The target is an RNA polymerase sigma factor 70 region 4 type 2 domain-containing protein from Streptomyces.

Target sequence: MSITLPVEYRAFYQLHEGPYLRYTQERLNDQGASRQVVETTFGNLATIWPTVISSSRPAAVAWRLLDALIASALRARQVRGCDMVHRALPHPQADVVILRCRLQLSEDQTADLLGVEKPTVASRLRMAQRILPELENCSASPSSAGVRR

Starting minibinder: DQKERILRGFFDFAREKARSYKESSSSYSEEEKEELVEDMRRILEIMLEIVGGLEPYIEEMLEEFKKVLN

Here is the predicted structure of the unmutated complex.
Amino acid sequence: MSITLPVEYRAFYQLHEGPYLRYTQERLNDQGASRQVVETTFGNLATIWPTVISSSRPAAVAWRLLDALIASALRARQVRGCDMVHRALPHPQADVVILRCRLQLSEDQTADLLGVEKPTVASRLRMAQRILPELENCSASPSSAGVRR
Amino acid sequence: DQKERILRGFFDFAREKARSYKESSSSYSEEEKEELVEDMRRILEIMLEIVGGLEPYIEEMLEEFKKVLN
Repeated sequence: MSITLPVEYRAFYQLHEGPYLRYTQERLNDQGASRQVVETTFGNLATIWPTVISSSRPAAVAWRLLDALIASALRARQVRGCDMVHRALPHPQADVVILRCRLQLSEDQTADLLGVEKPTVASRLRMAQRILPELENCSASPSSAGVRR
Repeated sequence: DQKERILRGFFDFAREKARSYKESSSSYSEEEKEELVEDMRRILEIMLEIVGGLEPYIEEMLEEFKKVLN
């Protein structure tokens, strides 16, 4: 019996592991815990990969799993985390803000990571900007100048 | 069997997560344990939804989680 992982899984891992780790670090502010969460996410994805890759939106499935494991890690640490973006915004908008503004991922990269369409990413960022006007200079808008620190 | 391998993987995940919680704290209140069980349930529900056909095993997985956590 082969334990070789499919080429699609390996490509998905290579493409998303880095951004998953960067995103998780924004949520947990703990490098060791973040690495463990991401390793666990990909371990579970490997176990169920044939089913994940057959779904209509594999990246969205994978993102849901990552999010559930992050939430579990936050509760285990008995802190709400250091992520003020998720405190200030609805969860879908907060995800887009972190990926587009803090991690400076492109709209295309963000859509690929979340498993949604590019217009959805743009819409969520616009919604976030209406709630938090200081995000106007985030790079997700066509006229964005850059990322604020 | 692919389903059997997946099922074994889910049980292993539940046990390892419970060990991790136990190593991070010397004790949990019953209320805290209930919260950890609900977190595990949410994770397992997502994975079971993805796989399909293994939903009846969730309570057994949670019992194993509780057993190791205690």

All structures and effects on binding here are computed predictions, not measurements.

## Round 1: Arg42His

Problem: Arg42 lies in the binder's second helix. Its contacts are unknown, since the starting design cannot be placed reliably on the target. What does Arg42His do?

Solution: The variant is predicted to bind more tightly and becomes the running best. His42 only grazes target Ala68, so the benefit may come from removing a positive charge near target Arg75.

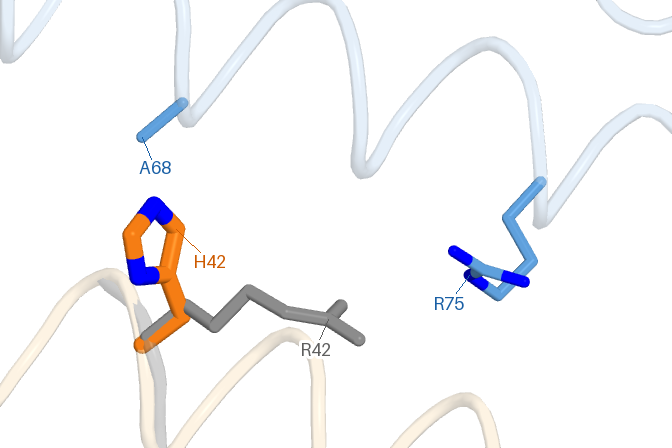
Arg42His near target Ala68 and Arg75, with the old side chain gray, the new one orange and target residues blue. Each close-up shows one of several predicted models, with close polar atoms joined by dashes; a bond that most other predictions lack is treated as absent in the text.

## Round 2: Ile43Ser

Problem: Binder Ile43, in the second helix, rests on target Ala68 and Leu69. How does Ile43Ser fare?

Solution: Predicted binding is much weaker. No reliable pose remains, probably because a small, polar serine cannot cover this hydrophobic patch.

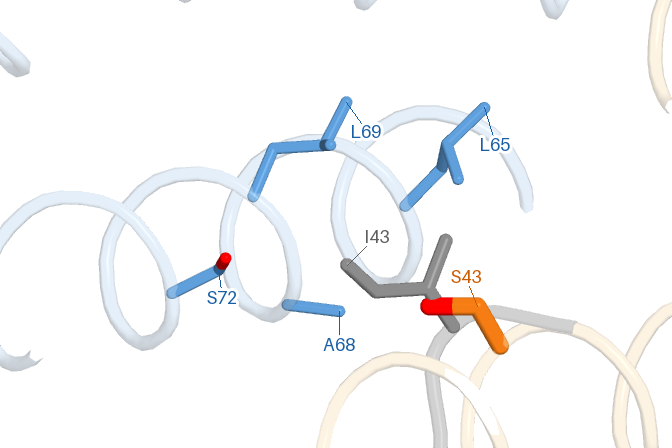
Ile43Ser, laid onto the earlier design's pose, with target Leu65, Ala68, Leu69 and Ser72.

## Round 3: Phe13Leu

Problem: Phe13, in the binder's first helix, lies against target Thr40 and Asn44. What follows from Phe13Leu?

Solution: This design is predicted to bind more weakly, and its placement becomes uncertain. Leucine is still hydrophobic but may lack the broad face needed to span these residues.

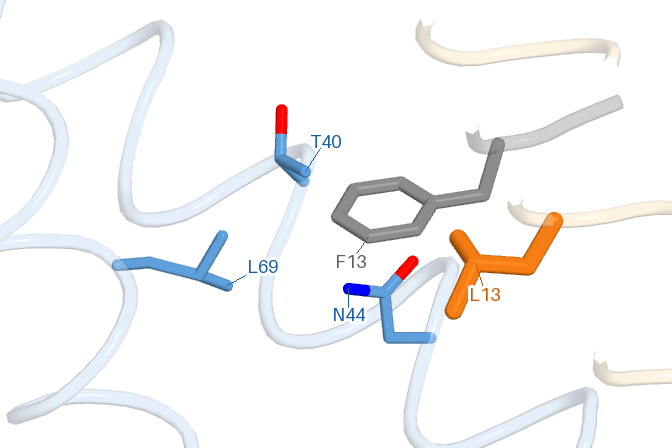
Phe13Leu with target Thr40, Asn44 and Leu69.

## Round 4: Gly9Pro

Problem: Gly9, in the binder's first helix, just brushes target Thr47. What is the effect of Gly9Pro?

Solution: The model predicts weaker binding and finds no dependable pose. Proline cannot donate a backbone hydrogen bond, so it likely distorts the helix.

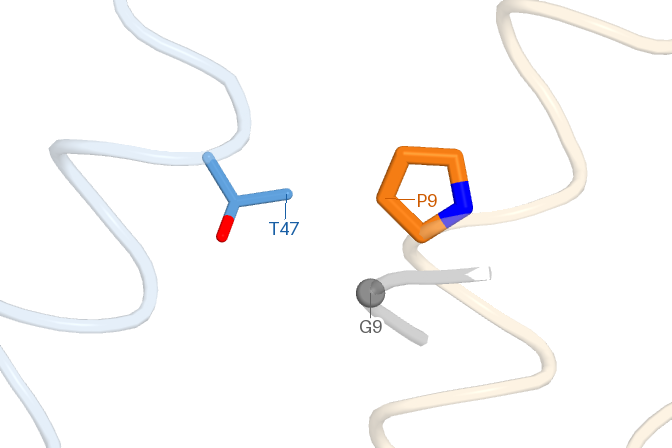
Gly9Pro beside target Thr47.

## Round 5: Lys17Leu

Problem: Binder Lys17, in the first helix, makes no lasting contact with the target. Does Lys17Leu matter?

Solution: It does, as the variant is predicted to bind more weakly. It no longer settles into a clear position, a result the contacts do not explain.

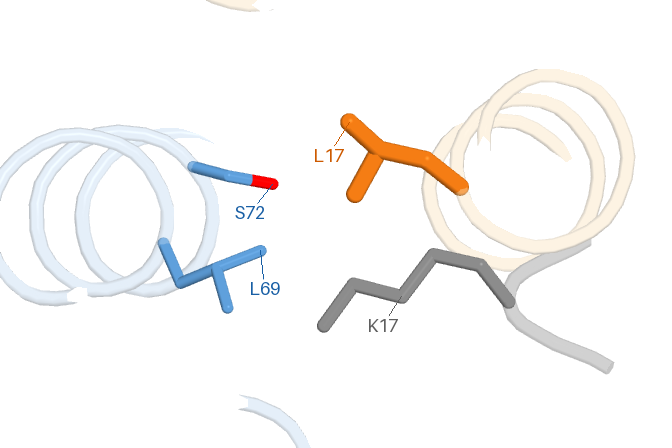
Lys17Leu near target Leu69 and Ser72.

## Round 6: Glu35Leu

Problem: Glu35, in the binder's second helix, leans on target Arg75. What happens with Glu35Leu?

Solution: Much tighter binding is predicted, and the edit joins Arg42His in the running best. Leu35 also leans on Arg75, while binder Tyr28 gains a hydrogen bond to the backbone of target Ala76. Leucine can suit the hydrocarbon stem of arginine, but the gain may instead reflect how the neighboring loop settles.

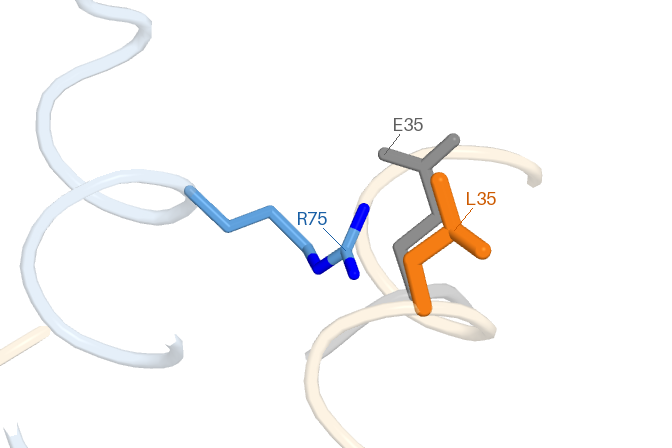
Glu35Leu beside target Arg75.

## Round 7: Phe13Met

Problem: Binder Phe13 now touches target Leu69 as well as Thr40 and Asn44. How does Phe13Met compare?

Solution: The variant is predicted to bind much more weakly and has no trustworthy pose. Flexible methionine, like leucine, seems a poor substitute for a rigid, flat ring.

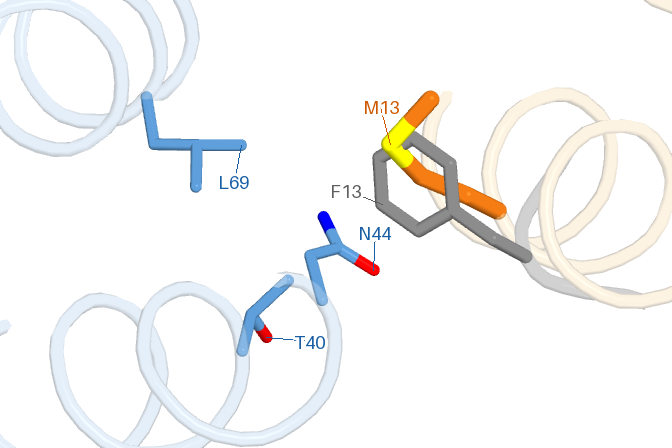
Phe13Met with target Thr40, Asn44 and Leu69.

## Round 8: Val51Ser

Problem: Val51, in the binder's second helix, sits against target Ile48. What does Val51Ser bring?

Solution: Predicted binding weakens sharply. Ser51 only skims target Ile48 and Thr51, and binder Ile6 loses its packing on target Thr47. Valine's nonpolar bulk probably helps seat both helices.

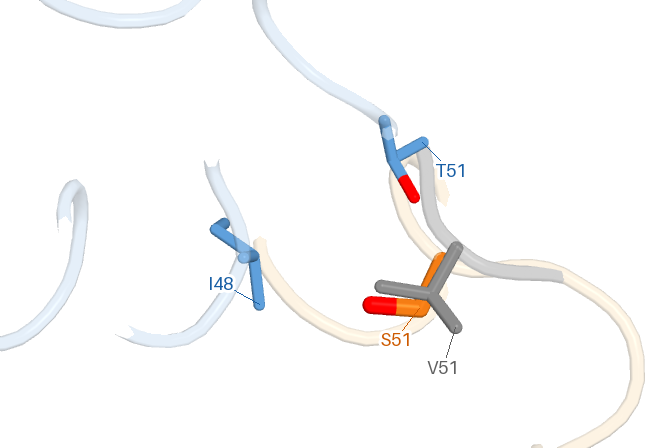
Val51Ser with target Ile48 and Thr51.

## Round 9: Ile50His

Problem: Binder Ile50, in the second helix, contacts target Thr51 and Val61. What comes of Ile50His?

Solution: The design is predicted to bind more tightly, so the edit is carried forward. His50 packs against Val61 alone, and binder Tyr21 now meets target Ser72. A polar ring may suit this partly polar site, though the contacts give no clear reason.

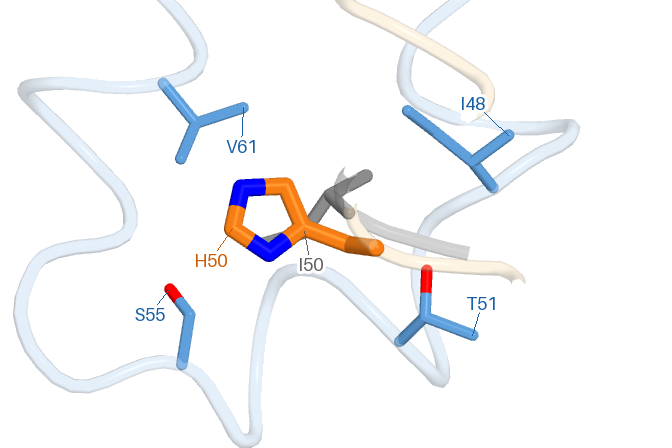
Ile50His among target Ile48, Thr51, Ser55 and Val61.

## Round 10: Glu49Ser

Problem: Glu49, in the binder's second helix, forms a salt bridge with target Arg64. How does Glu49Ser affect binding?

Solution: Binding is predicted to be weaker. Short, uncharged Ser49 keeps no steady hold on the target, so the lost charge pair is the likely cause.

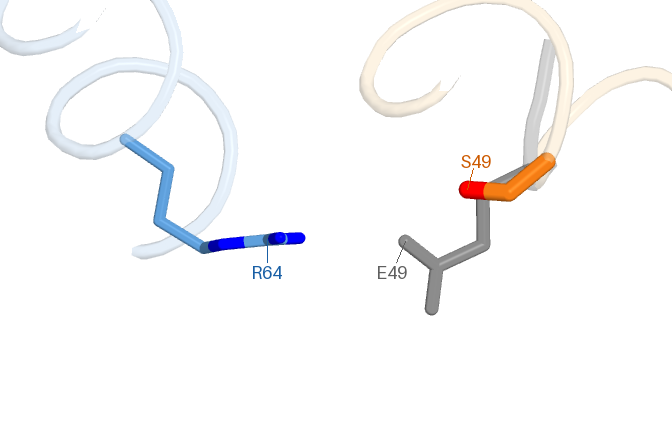
Glu49Ser beside target Arg64.

## Round 11: Glu32Asp

Problem: Binder Glu32, in the second helix, hydrogen-bonds to Gln78 in a target loop. What does Glu32Asp change?

Solution: Predicted binding stays about the same, and the edit is not kept. The shorter Asp32 hardly reaches Gln78, which suggests that the hydrogen bond contributes little.

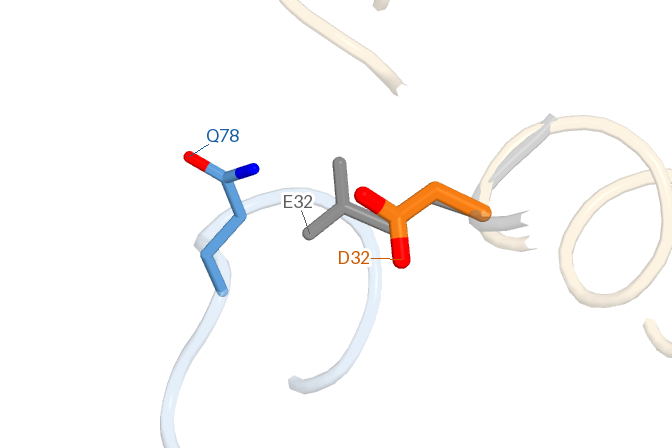
Glu32Asp beside target Gln78.

## Round 12: Leu35Glu

Problem: Binder Leu35 rests on target Arg75. What happens when Leu35Glu restores the original residue?

Solution: The two designs are predicted to bind about equally, and leucine stays. Glu35 packs against Arg75 and adds a salt bridge to it. Leucine's large advantage in round 6 does not recur with His50 present, so it seems to depend on the rest of the design.

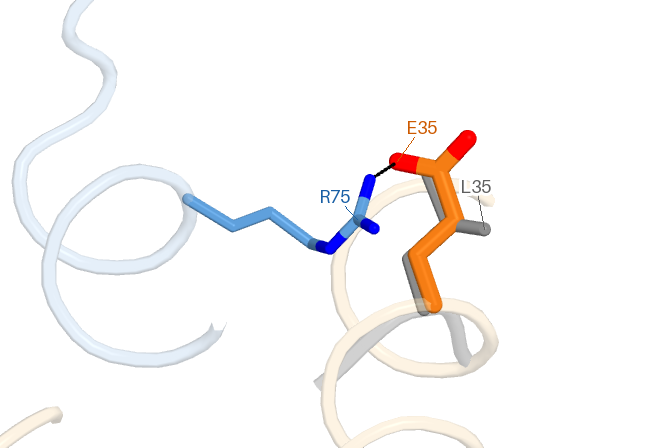
Leu35Glu beside target Arg75.

## Round 13: Leu36Ile

Problem: Leu36, in the binder's second helix, covers target Arg75 and Ala76. How does Leu36Ile fare?

Solution: The isomer is predicted to bind more weakly. Ile36 retains only Arg75, and binder Tyr21 and Tyr28 lose their packing on target Ser72 and Ala76, respectively. Branching next to the backbone may loosen this end of the interface, which new contacts from binder Gln2 and Phe10 apparently cannot offset.

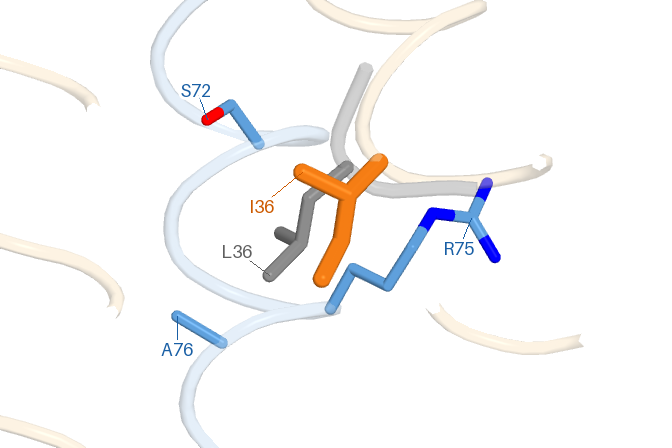
Leu36Ile with target Ser72, Arg75 and Ala76.

## Round 14: Ile6Met

Problem: Ile6, in the binder's first helix, lies on target Thr47. What is the result of Ile6Met?

Solution: There is little change in predicted binding, so isoleucine stays. Met6 keeps Thr47 and also reaches target Pro50, where extra contact appears to be worth little.

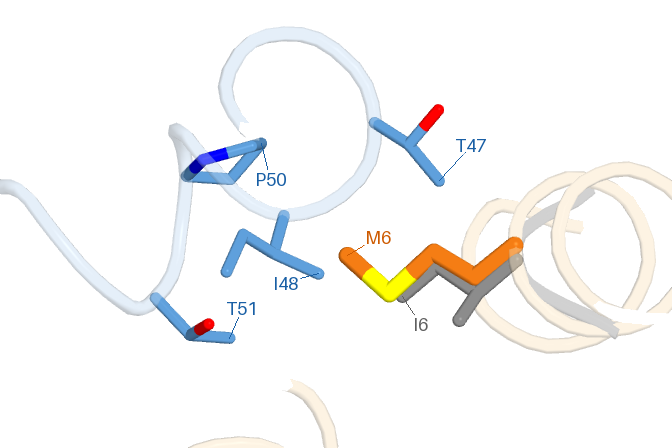
Ile6Met with target Thr47, Ile48, Pro50 and Thr51.

## Round 15: Ile6Trp

Problem: Binder Ile6 still rests on target Thr47. What does the bulkier Ile6Trp do?

Solution: Predicted binding is essentially unchanged, and the edit is dropped. Trp6 packs against Thr47 and hydrogen-bonds to its backbone, while binder Ile46 loses its packing on target Leu65. The site seems to accept varied hydrophobic shapes.

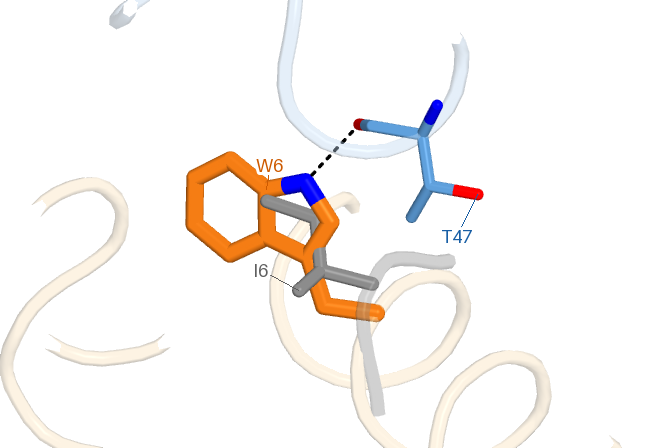
Ile6Trp beside target Thr47.

## Round 16: Phe10Thr

Problem: Phe10, in the binder's first helix, sits on target Thr47 and Ile48. What follows from Phe10Thr?

Solution: The variant is predicted to bind about as tightly and is not adopted. Thr10 only brushes Thr47, and binder Ile6, Tyr21 and Met47 lose contacts. Binder Gln2, His42 and Val51 gain others, so a shift in packing may compensate for the missing ring.

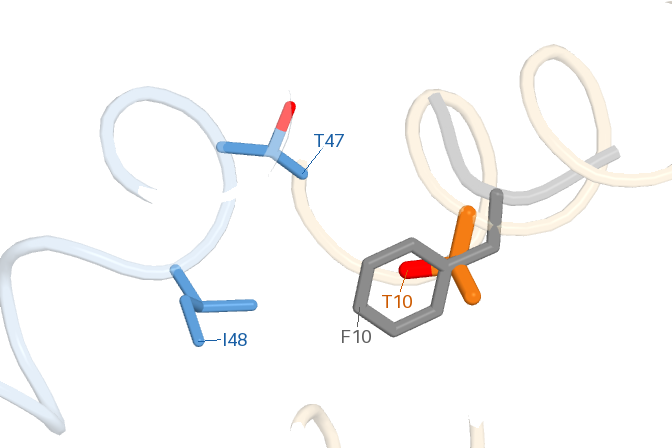
Phe10Thr with target Thr47 and Ile48.

## Round 17: Phe13Val

Problem: Binder Phe13 spans target Thr40, Asn44 and Leu69. What is the effect of Phe13Val?

Solution: Weaker binding is predicted. Val13 reaches only Asn44. Binder Lys17 takes up Leu69, binder Met47 shifts from target Leu65 to Thr47, and binder Ile6 and Tyr21 lose packing. As with leucine and methionine, the ring's breadth is probably what is missing.

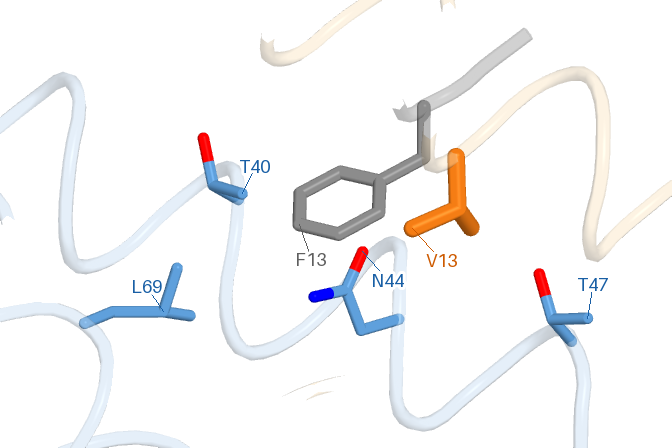
Phe13Val with target Thr40, Asn44, Thr47 and Leu69.

## Round 18: Leu36Val

Problem: Binder Leu36 lies across target Arg75 and Ala76. How does Leu36Val compare?

Solution: This design is predicted to bind much more weakly. Val36 scarcely meets Arg75, and binder Tyr21 stops packing on target Ser72, although binder Lys17 gains a hydrogen bond there. Valine branches like isoleucine but is smaller, which may explain the larger loss.

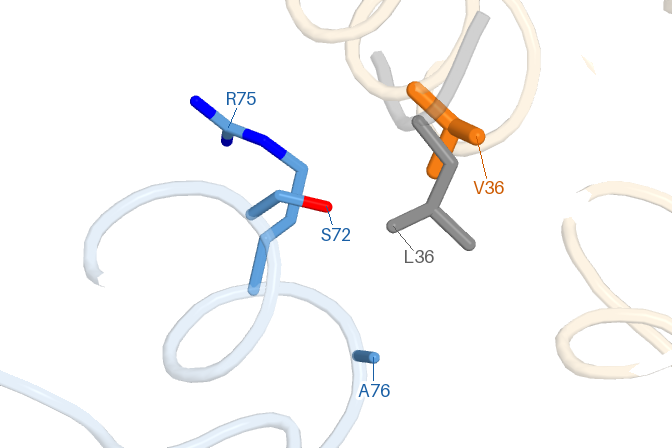
Leu36Val with target Ser72, Arg75 and Ala76.

## Round 19: Phe10Tyr

Problem: Binder Phe10 contacts target Thr47 and Ile48. What does Phe10Tyr, which adds a hydroxyl, do?

Solution: Predicted binding becomes much weaker. Tyr10 keeps both contacts, but binder Phe13 loses its packing on target Leu69. Since threonine is tolerated, crowding by the longer side chain is a likelier cause than polarity alone.

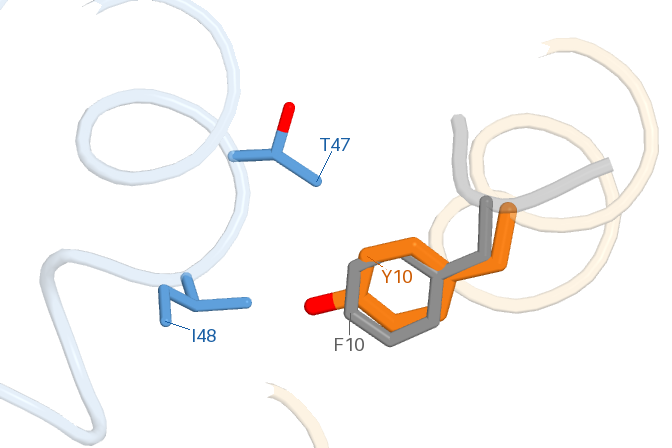
Phe10Tyr with target Thr47 and Ile48.

## What the target wants

The best design carries Glu35Leu + Arg42His + Ile50His. It has a confidently modelled interface and is predicted to bind much more tightly than the start.

Final minibinder: DQKERILRGFFDFAREKARSYKESSSSYSEEEKELLVEDMRHILEIMLEHVGGLEPYIEEMLEEFKKVLN

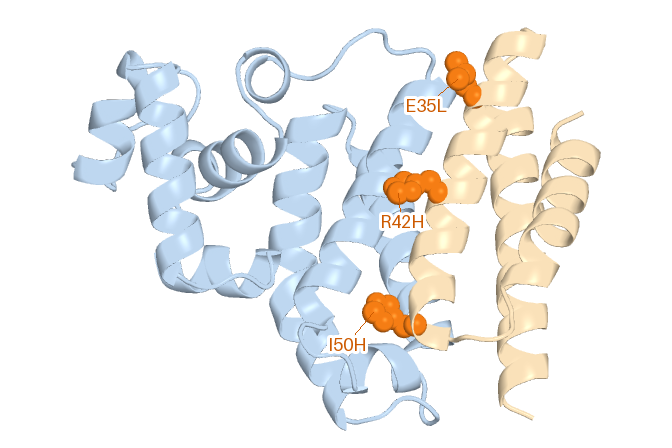
The final complex, with the target pale blue, the binder pale orange and side chains that differ from the start as orange spheres.

The predictions favor well-fitted hydrophobic side chains along the target's helices. Binder Phe13 supplies a flat ring over target Thr40, Asn44 and Leu69, and binder Leu36 reaches target Arg75 and Ala76. Nonpolar bulk is favored at binder Ile43, on target Ala68 and Leu69, and at binder Val51, on target Ile48.

Charge also appears to count, with binder Glu49 pairing with target Arg64. Histidine is favored over the starting residues at binder positions 42 and 50. Binder Tyr21, Tyr28, Asp39, Ile46 and Met47 also line the interface, but their own contributions are untested. Binder positions 6 and 32 tolerate the edits tried, 10 accepts threonine, and 35 takes leucine or glutamate in the final design.

On the binder, the predictions argue against serine at 43, 49 or 51, aliphatic replacements for Phe13, isoleucine or valine at 36, tyrosine at 10, proline at 9 and leucine at 17.